# Design review: a nanobody against RuvC

The target is the crossover junction endodeoxyribonuclease RuvC from Actinomycetota.

Target sequence: MFVLGVDPGLTRCGYCVLRVSRHKTEAVALGVLRTDPASAIPVRLAELWADIRQLLNEFSPQAVAIERVLFQTNVRTAMSVAQASGIVMAEAASRGIDVVEYSPNQVKDAVAGYGGADKEQVQQMVQVLLKLDEPPRPADAADAAAIALTHVAFTAGLQFASVRGTST

Starting nanobody, numbered sequentially along the chain: DVQLVESGGGLVQAGGSLRLSCAASGFIPNILWTYWGRQAPGKGREWVSGIHIVFNVPAYASSVKGRFTISRDNAKNTLYLQMNNLKPEDTALYYCARITGYGDDPIRYWGQGTQVTVSS

The predicted pose of the binder on its target:
């Protein structure tokens, strides 16, 4: 099954697609969706929406995990992140895909094992958990991978319970 | 009533080895991590090595990689840390911990720790 992790942003939107099986979790896509900063916000939202549709068409994930938008000191940045988050959630929900939001603390605890981890420590642990030769790049994609891993970690009992009894 | 009890600490010469054990009792649902941390006098807590329970992947801090080996025995509900080639800077109180993924506030369970002292 596939899980899509999203680190929302209007200019840079990180994504990671994980393939989850009984025996392993692997990253099959990592990247950043970008919009043209010279374009007006409605055009940039349309660009992001088109990219999200293409991503969902390609992988047909069973769930979309997205980082919860929290209050930020820069109102314009918070608003554009919320707009990007809304595009992703609306498109996934329109297809009947489960959408789950995770707080930054949930991501840190699930991936790094303590809530005081900084972003670099989380990104290094993504490399370890996915058994990658190098830390994933760019950082936005690594953050999206951490969000996807959080979903897998929090739902492991439910997912593998449904496939138990078919394994040898 | 959840308890984590560490053992196996002591005084050892530089270059020596110790094996730490952490016996867990009580039921803890939805465990994400089980790990060892340490705290040297006058310093903050340092994450040393852990096993991610969901992905079944061991991880190590750079300061101990290649010298320490983490393992577990699920039947005994026990976490181990094999420490080889010990250095004086490894001197610390070593504690084990478990983290759950329940709700928005993950629950952390800690042992009281076992002292490791490495003499030069």
């Amino acid at each position: 099954m596939f899980v899509l992790g999203v680190d929302p942003g209007l200019t840079r939107c990180g994504y990671c697609v994980l393939r989850v099986s009984r025996h392993k979790t692997e990253a099959v896509a990592l990247g950043v969706l970008r919009t043209d900063p010279a374009s007006a916000i409605p055009v940039r939202l349309a660009e992001l929406w088109a990219d999200i549709r293409q991503l969902l068409n390609e992988f047909s994930p069973q769930a979309v995990a997205i980082e919860r938008v929290l209050f930020q000191t820069n109102v314009r940045t918070a608003m554009s992140v919320a707009q990007a988050s809304g595009i992703v959630m609306a498109e996934a929900a329109s297809r009947g895909i489960d959408v789950v939001e995770y707080s930054p603390n949930q991501v840190k605890d699930a991936v790094a094992g303590y809530g005081g981890a900084d972003k670099e420590q989380v990104q290094q642990m993504v490399q370890v958990l996915l058994k990658l030769d190098e830390p994933p790049r760019p950082a936005d994609a690594a953050d999206a991978a951490a969000i996807a891993l959080t979903h897998v970690a929090f739902t492991a009992g439910l997912q593998f319970a449904s496939v138990r009894g078919t394994s040898t | 009533d959840v308890q984590l009890v560490e053992s196996g600490g002591g005084l050892v010469q530089a270059g020596g080895s110790l094996r730490l054990s952490c016996a867990a009792s009580g039921f803890i649902p939805n465990i994400l991590w089980t790990y060892w941390g340490r705290q040297a006098p006058g310093k903050g807590r340092e994450w040393v090595s852990g096993i991610h329970i969901v992905f079944n992947v061991p991880a190590y801090a750079s300061s101990v990689k290649g010298r320490f080996t983490i393992s577990r025995d699920n039947a005994k509900n026990t976490l181990y840390l094999q420490m080889n080639n010990l250095k004086p800077e490894d001197t610390a109180l070593y504690y084990c911990a478990r983290i759950t993924g329940y709700g928005d506030d993950p629950i952390r369970y800690w042992g009281q720790g076992t002292q490791v002292t490495v003499s030069s």

Every structure and binding outcome here is predicted from a model of the interface, not measured.

## Mutant 1: Leu32→Glu/Asp104→Gln

In the starting nanobody, the first reference, CDR1 Leu32 rests against target Ala110, Ala153 and Phe154, while CDR3 Asp104 grazes target Arg68 and Gln106. The mutant scores far below the reference and is dropped. It has no reliable pose, though placing a charge on that nonpolar patch is a plausible cause.

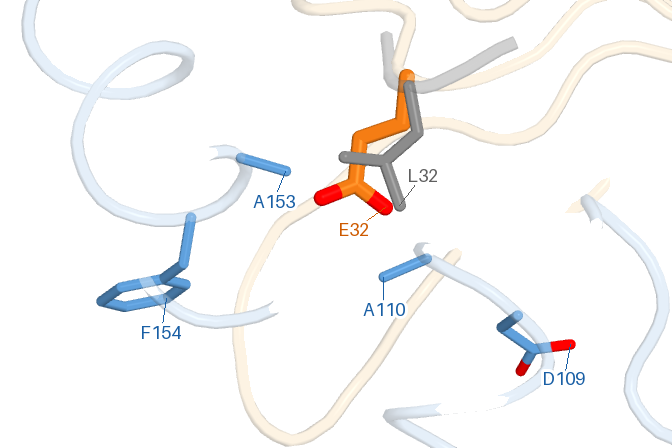
Leu32→Glu, with the old side chain gray, the new one orange, and target Asp109, Ala110, Ala153 and Phe154 blue. In every panel, a dashed line is a polar contact in that particular model; some don't hold up in repeat predictions, and the text doesn't count them.

## Mutant 2: Trp33→Leu/Pro106→Asn

CDR1 Trp33 hydrogen-bonds to the target's Ala110 backbone and covers its Val111, Ala112, Gly113 and Met125. CDR3 Pro106 meets target Asp109. The pair is expected to hurt, so the reference stays. The model cannot place this mutant confidently, but leucine lacks the indole's breadth and hydrogen-bond donor, which may contribute.

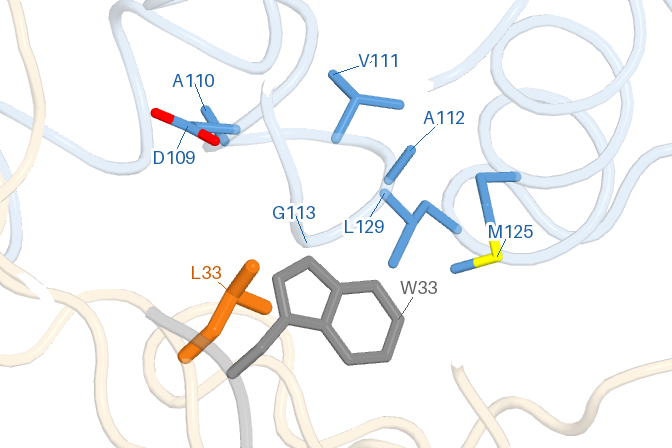
Trp33→Leu beside target Ala110, Val111, Ala112, Gly113 and Met125.

## Mutant 3: Gly101→Val

Gly101 in CDR3 only brushes target Phe154. The mutant scores above the reference and replaces it. Val101 now lies against that aromatic ring, and the added nonpolar contact apparently outweighs a lost backbone hydrogen bond from binder Gly103 to target Gln106.

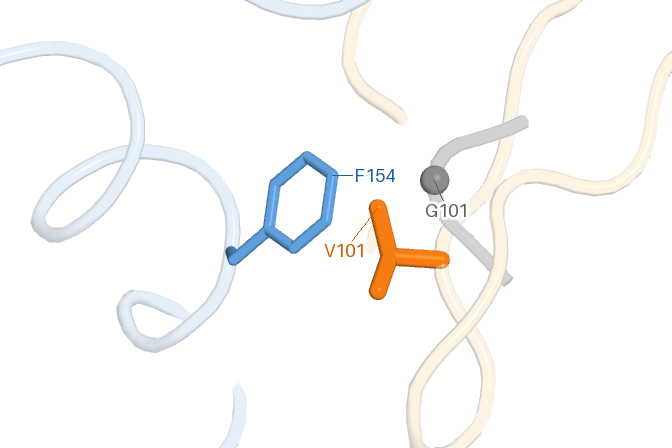
Gly101→Val beside target Phe154.

## Mutant 4: Leu32→Ile/Val57→Thr

Binder Leu32 now touches target Ala153 and Phe154, and CDR2 Val57 sits against target Val128 and Leu129. These substitutions are expected to help and are carried forward. Ile32 contacts target Ala110 and Phe154, while Thr57 keeps valine's contacts and adds a hydroxyl. Either isoleucine's shape or threonine's polarity could account for the gain.

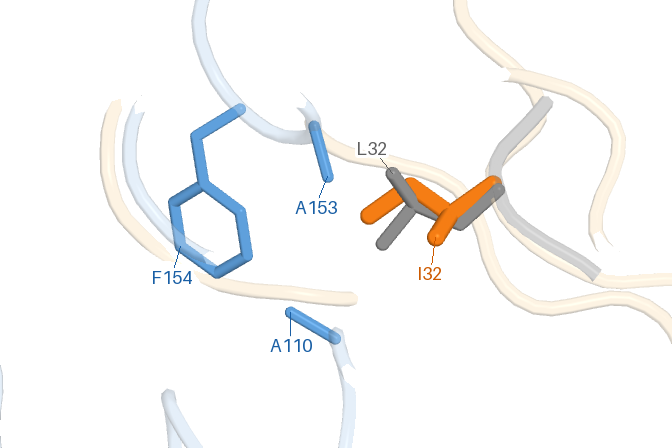
Leu32→Ile with target Ala110, Ala153 and Phe154.

## Mutant 5: Pro58→Asp/Pro106→Leu

CDR2 Pro58 skims target Val128, and binder Pro106 leans on target Asp109 and Phe154. Scoring above the reference, this mutant takes its place. Both new residues keep the same partners, and binder Val54 gains contact with target Val152. Removing the prolines may let the loops settle better, though the contacts explain little.

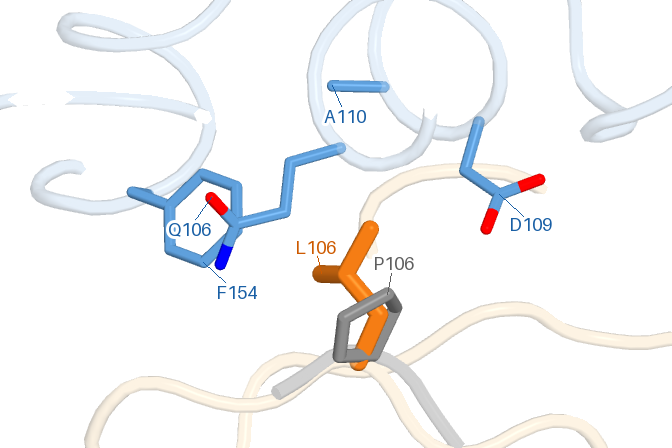
Pro106→Leu near target Gln106, Asp109, Ala110 and Phe154.

## Mutant 6: Trp33→Glu/Asp105→Trp

Binder Trp33 spans target Ala110 through Gly113 and Met125, whereas CDR3 Asp105 hardly reaches target Phe154. The combination is expected to hurt greatly and is discarded. Glu33 hydrogen-bonds to the target's Gly113 backbone but loses the indole's original bond and packing, the likely cost. Trp105 remains peripheral, and new contacts from binder Tyr35 to target Gly113 and binder Leu106 to target Ala110 do not compensate.

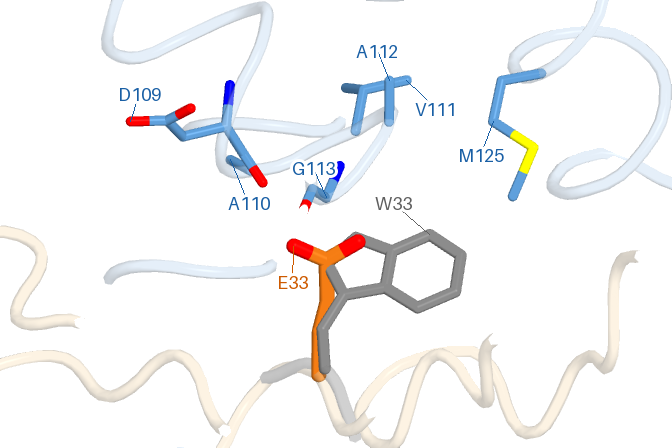
Trp33→Glu with target Ala110 through Gly113 and Met125.

## Mutant 7: Ile31→Asn/Ile32→Tyr/Ala59→Glu

In CDR1, Ile31 has no lasting target contact and Ile32 sits on target Ala110 and Ala153. CDR2 Ala59 touches target Met125. The result scores far below the reference, which stands. No dependable pose emerges. Tyrosine may crowd the alanine patch, or glutamate may suit the methionine poorly, but the effects cannot be separated.

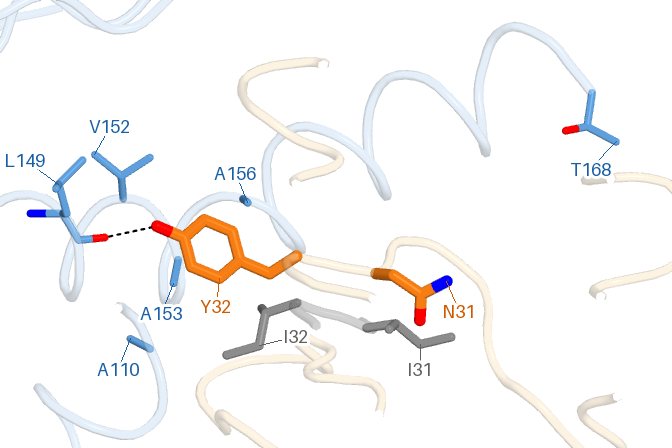
Ile31→Asn/Ile32→Tyr near target Ala110, Leu149, Val152, Ala153 and Ala156.

## Mutant 8: Ile53→Val/Ile99→Leu/Thr100→Ala

CDR2 Ile53 grazes target Ser167 and Thr168. In CDR3, Ile99 contacts target Gly113 and Thr100 has no steady partner. Together the substitutions are expected to help, and all enter the reference. Leu99 lies against target Asp109, while Val53 and Ala100 make no persistent target contact. The repacking may matter, as may indirect changes in loop shape.

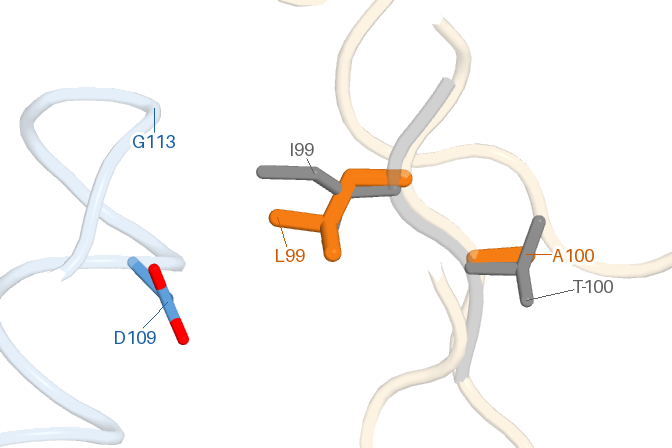
Ile99→Leu/Thr100→Ala beside target Asp109 and Gly113.

## Mutant 9: Asp104→Tyr/Arg108→Asn

The backbone of binder Asp104 hydrogen-bonds to target Gln106. CDR3 Arg108 forms a salt bridge with target Asp109 and a hydrogen bond to the target's Gly113 backbone. This mutant scores below the reference and is set aside. Tyr104 preserves the backbone bond, but the short, neutral Asn108 loses both of arginine's interactions, the likelier cause.

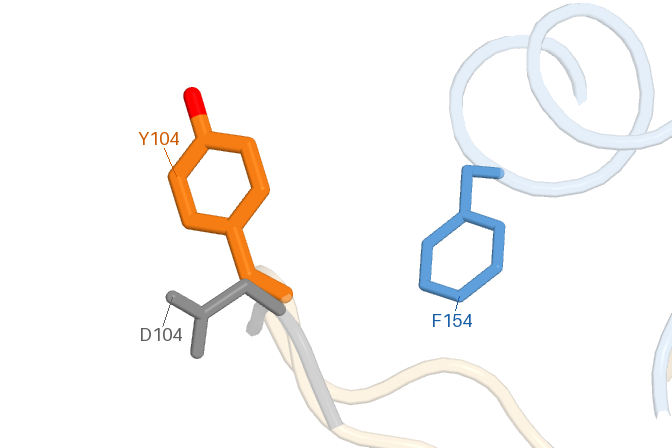
Asp104→Tyr with target Phe154.

## Mutant 10: Ile32→Phe/Trp33→Ile

Binder Ile32 contacts target Ala110 and Ala153, and binder Trp33 bonds to the target's Ala110 backbone while covering its Val111 through Gly113 and Met125. Changing both is expected to hurt severely, and neither substitution is kept. The pose is uncertain. Losing the indole probably matters, and phenylalanine may also be too bulky for the alanine patch.

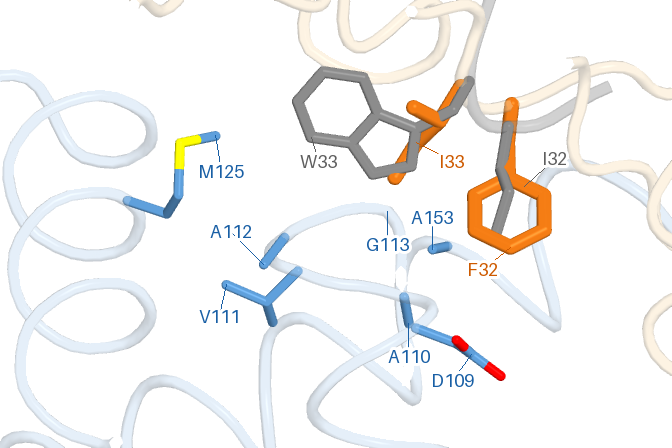
Ile32→Phe/Trp33→Ile near target Ala110, Gly113, Met125 and Ala153.

## Mutant 11: Asn30→Ser

CDR1 Asn30 makes only glancing contact with target Gly157. The mutant scores about level with the reference, which is retained. Ser30 is equally marginal, suggesting that this edge of the interface hardly distinguishes between the two small polar residues.

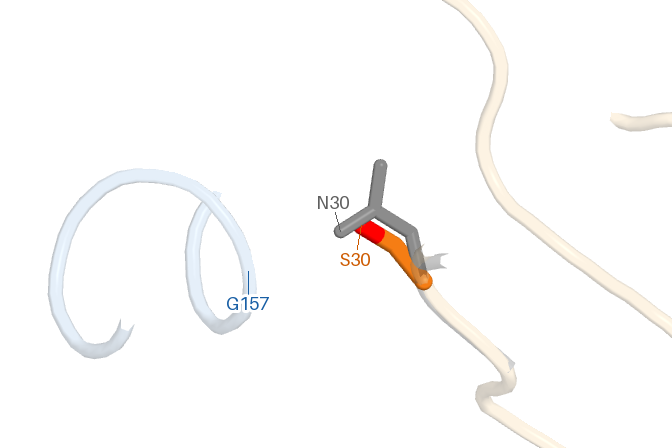
Asn30→Ser beside target Gly157.

## Mutant 12: Thr57→Val/Val101→Lys

Binder Thr57 touches target Val128 and Leu129 and, in this reference, hydrogen-bonds to target Lys131. Binder Val101 rests on target Phe154. The pair scores below the reference and is dropped. Val57 keeps the packing but has no hydroxyl for the bond. Lys101 still meets target Phe154 and bonds to its backbone, yet binder Ile32 loses target Ala110 and Ala153. Either loss could explain the decline.

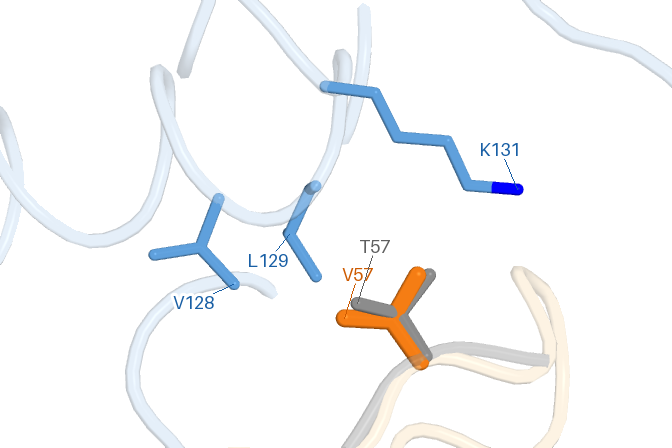
Thr57→Val with target Val128, Leu129 and Lys131.

## Mutant 13: Val54→Leu/Phe55→His/Arg108→Trp

In CDR2, Val54 contacts target Val152, Ala153 and Ala156, and Phe55 nestles among target Thr25, Leu129, Leu149 and Val152. Binder Arg108 engages target Asp109 and Gly113. These substitutions are expected to hurt badly, leaving the reference unchanged. Without a trustworthy pose, the reasons are tentative: leucine may crowd the helix, histidine is polar for this pocket, and tryptophan cannot form the salt bridge.

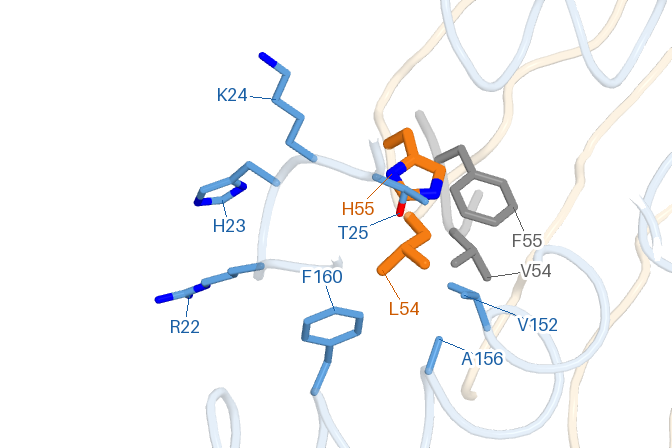
Val54→Leu/Phe55→His near target Thr25, Val152, Ala156 and Phe160.

## Mutant 14: Trp33→Gln/Phe55→Trp/Asp104→Asn

Binder Trp33 holds target Ala110 through Gly113 and Met125, binder Phe55 occupies the pocket around target Leu149, and binder Asp104 bonds through its backbone to target Gln106. The mutant scores far below the reference and is not adopted.

Gln33 merely skims target Ala112 and Gly113. Trp55 stays in the pocket, bonding to target Thr25 and reaching target Ala153, and Asn104 keeps the backbone bond. Binder His52 shifts its hydrogen bond from the target's Ala110 backbone to that of Val111, while binder Thr57 loses target Val128 and Lys131. The missing Trp33 packing is the leading suspect, although the larger Trp55 may also displace CDR2.

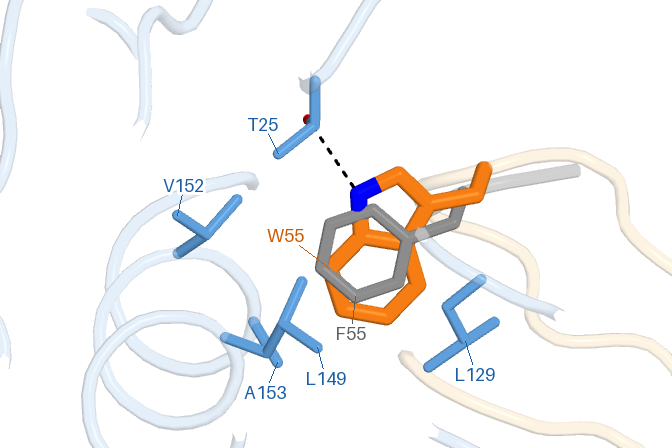
Phe55→Trp among target Thr25, Leu129, Leu149, Val152 and Ala153.

## Mutant 15: Leu106→Tyr

Binder Leu106 lies against target Asp109 and Phe154. This single substitution is expected to hurt greatly, so leucine stays. Tyr106 keeps both partners, touches target Gln106 and hydrogen-bonds to its backbone. These contacts do not explain the loss, though the larger ring might strain the loop.

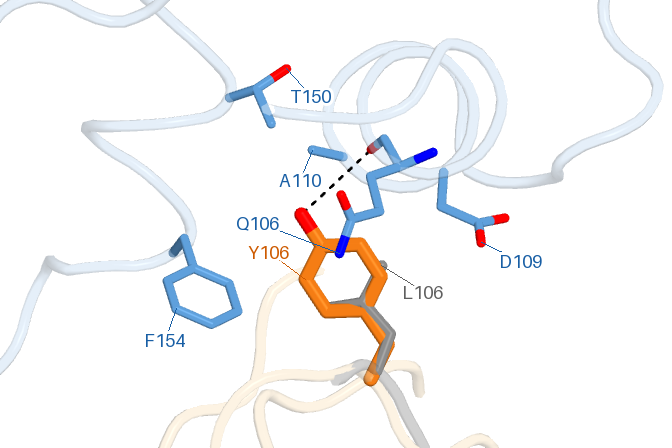
Leu106→Tyr on the binder, near target Gln106, Asp109, Thr150 and Phe154.

## The final reference

Mutant 8 is the best design overall and scores far above the start, with a confidently modeled interface. It carries Leu32→Ile/Ile53→Val/Val57→Thr/Pro58→Asp/Ile99→Leu/Thr100→Ala/Gly101→Val/Pro106→Leu.

Final sequence: DVQLVESGGGLVQAGGSLRLSCAASGFIPNIIWTYWGRQAPGKGREWVSGIHVVFNTDAYASSVKGRFTISRDNAKNTLYLQMNNLKPEDTALYYCARLAVYGDDLIRYWGQGTQVTVSS

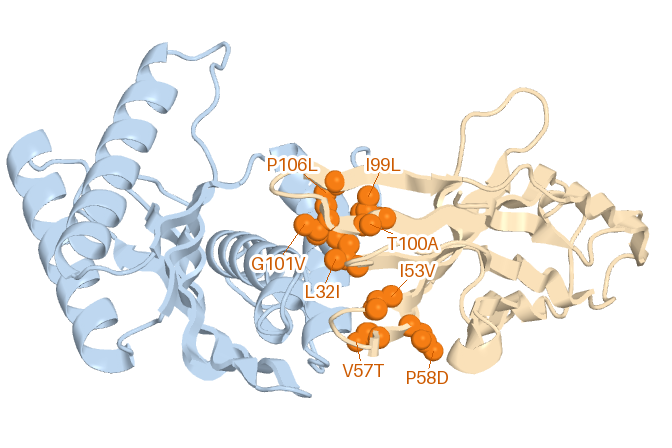
The final complex, with the target pale blue, the binder pale orange and side chains that differ from the start as orange spheres.

## What the predictions favor

The predictions favor an aromatic core on the binder: Trp33 across target Ala110 through Gly113 and Met125, and Phe55 among target Leu129, Leu149 and Val152. Every mutant replacing either scores lower, although each also carries other substitutions. Binder Trp47, against target Tyr114 and Met125, and binder His52 support this core but remain untested.

Around it, aliphatic side chains are preferred at binder positions 32, 54, 59, 99, 101 and 106. Only Val101, against target Phe154, has a benefit shown in isolation. The favored polar groups have specific partners: binder Arg108 with target Asp109, and binder Thr57 with target Lys131.

On the binder, the predictions argue most directly against tyrosine at 106. Combined substitutions also caution against charged or aromatic residues at 32, charge at 59 or 101, and loss of Trp33, Phe55 or Arg108. An extra hydrogen bond alone is a poor guide to predicted binding, and the models favor keeping the close nonpolar fit.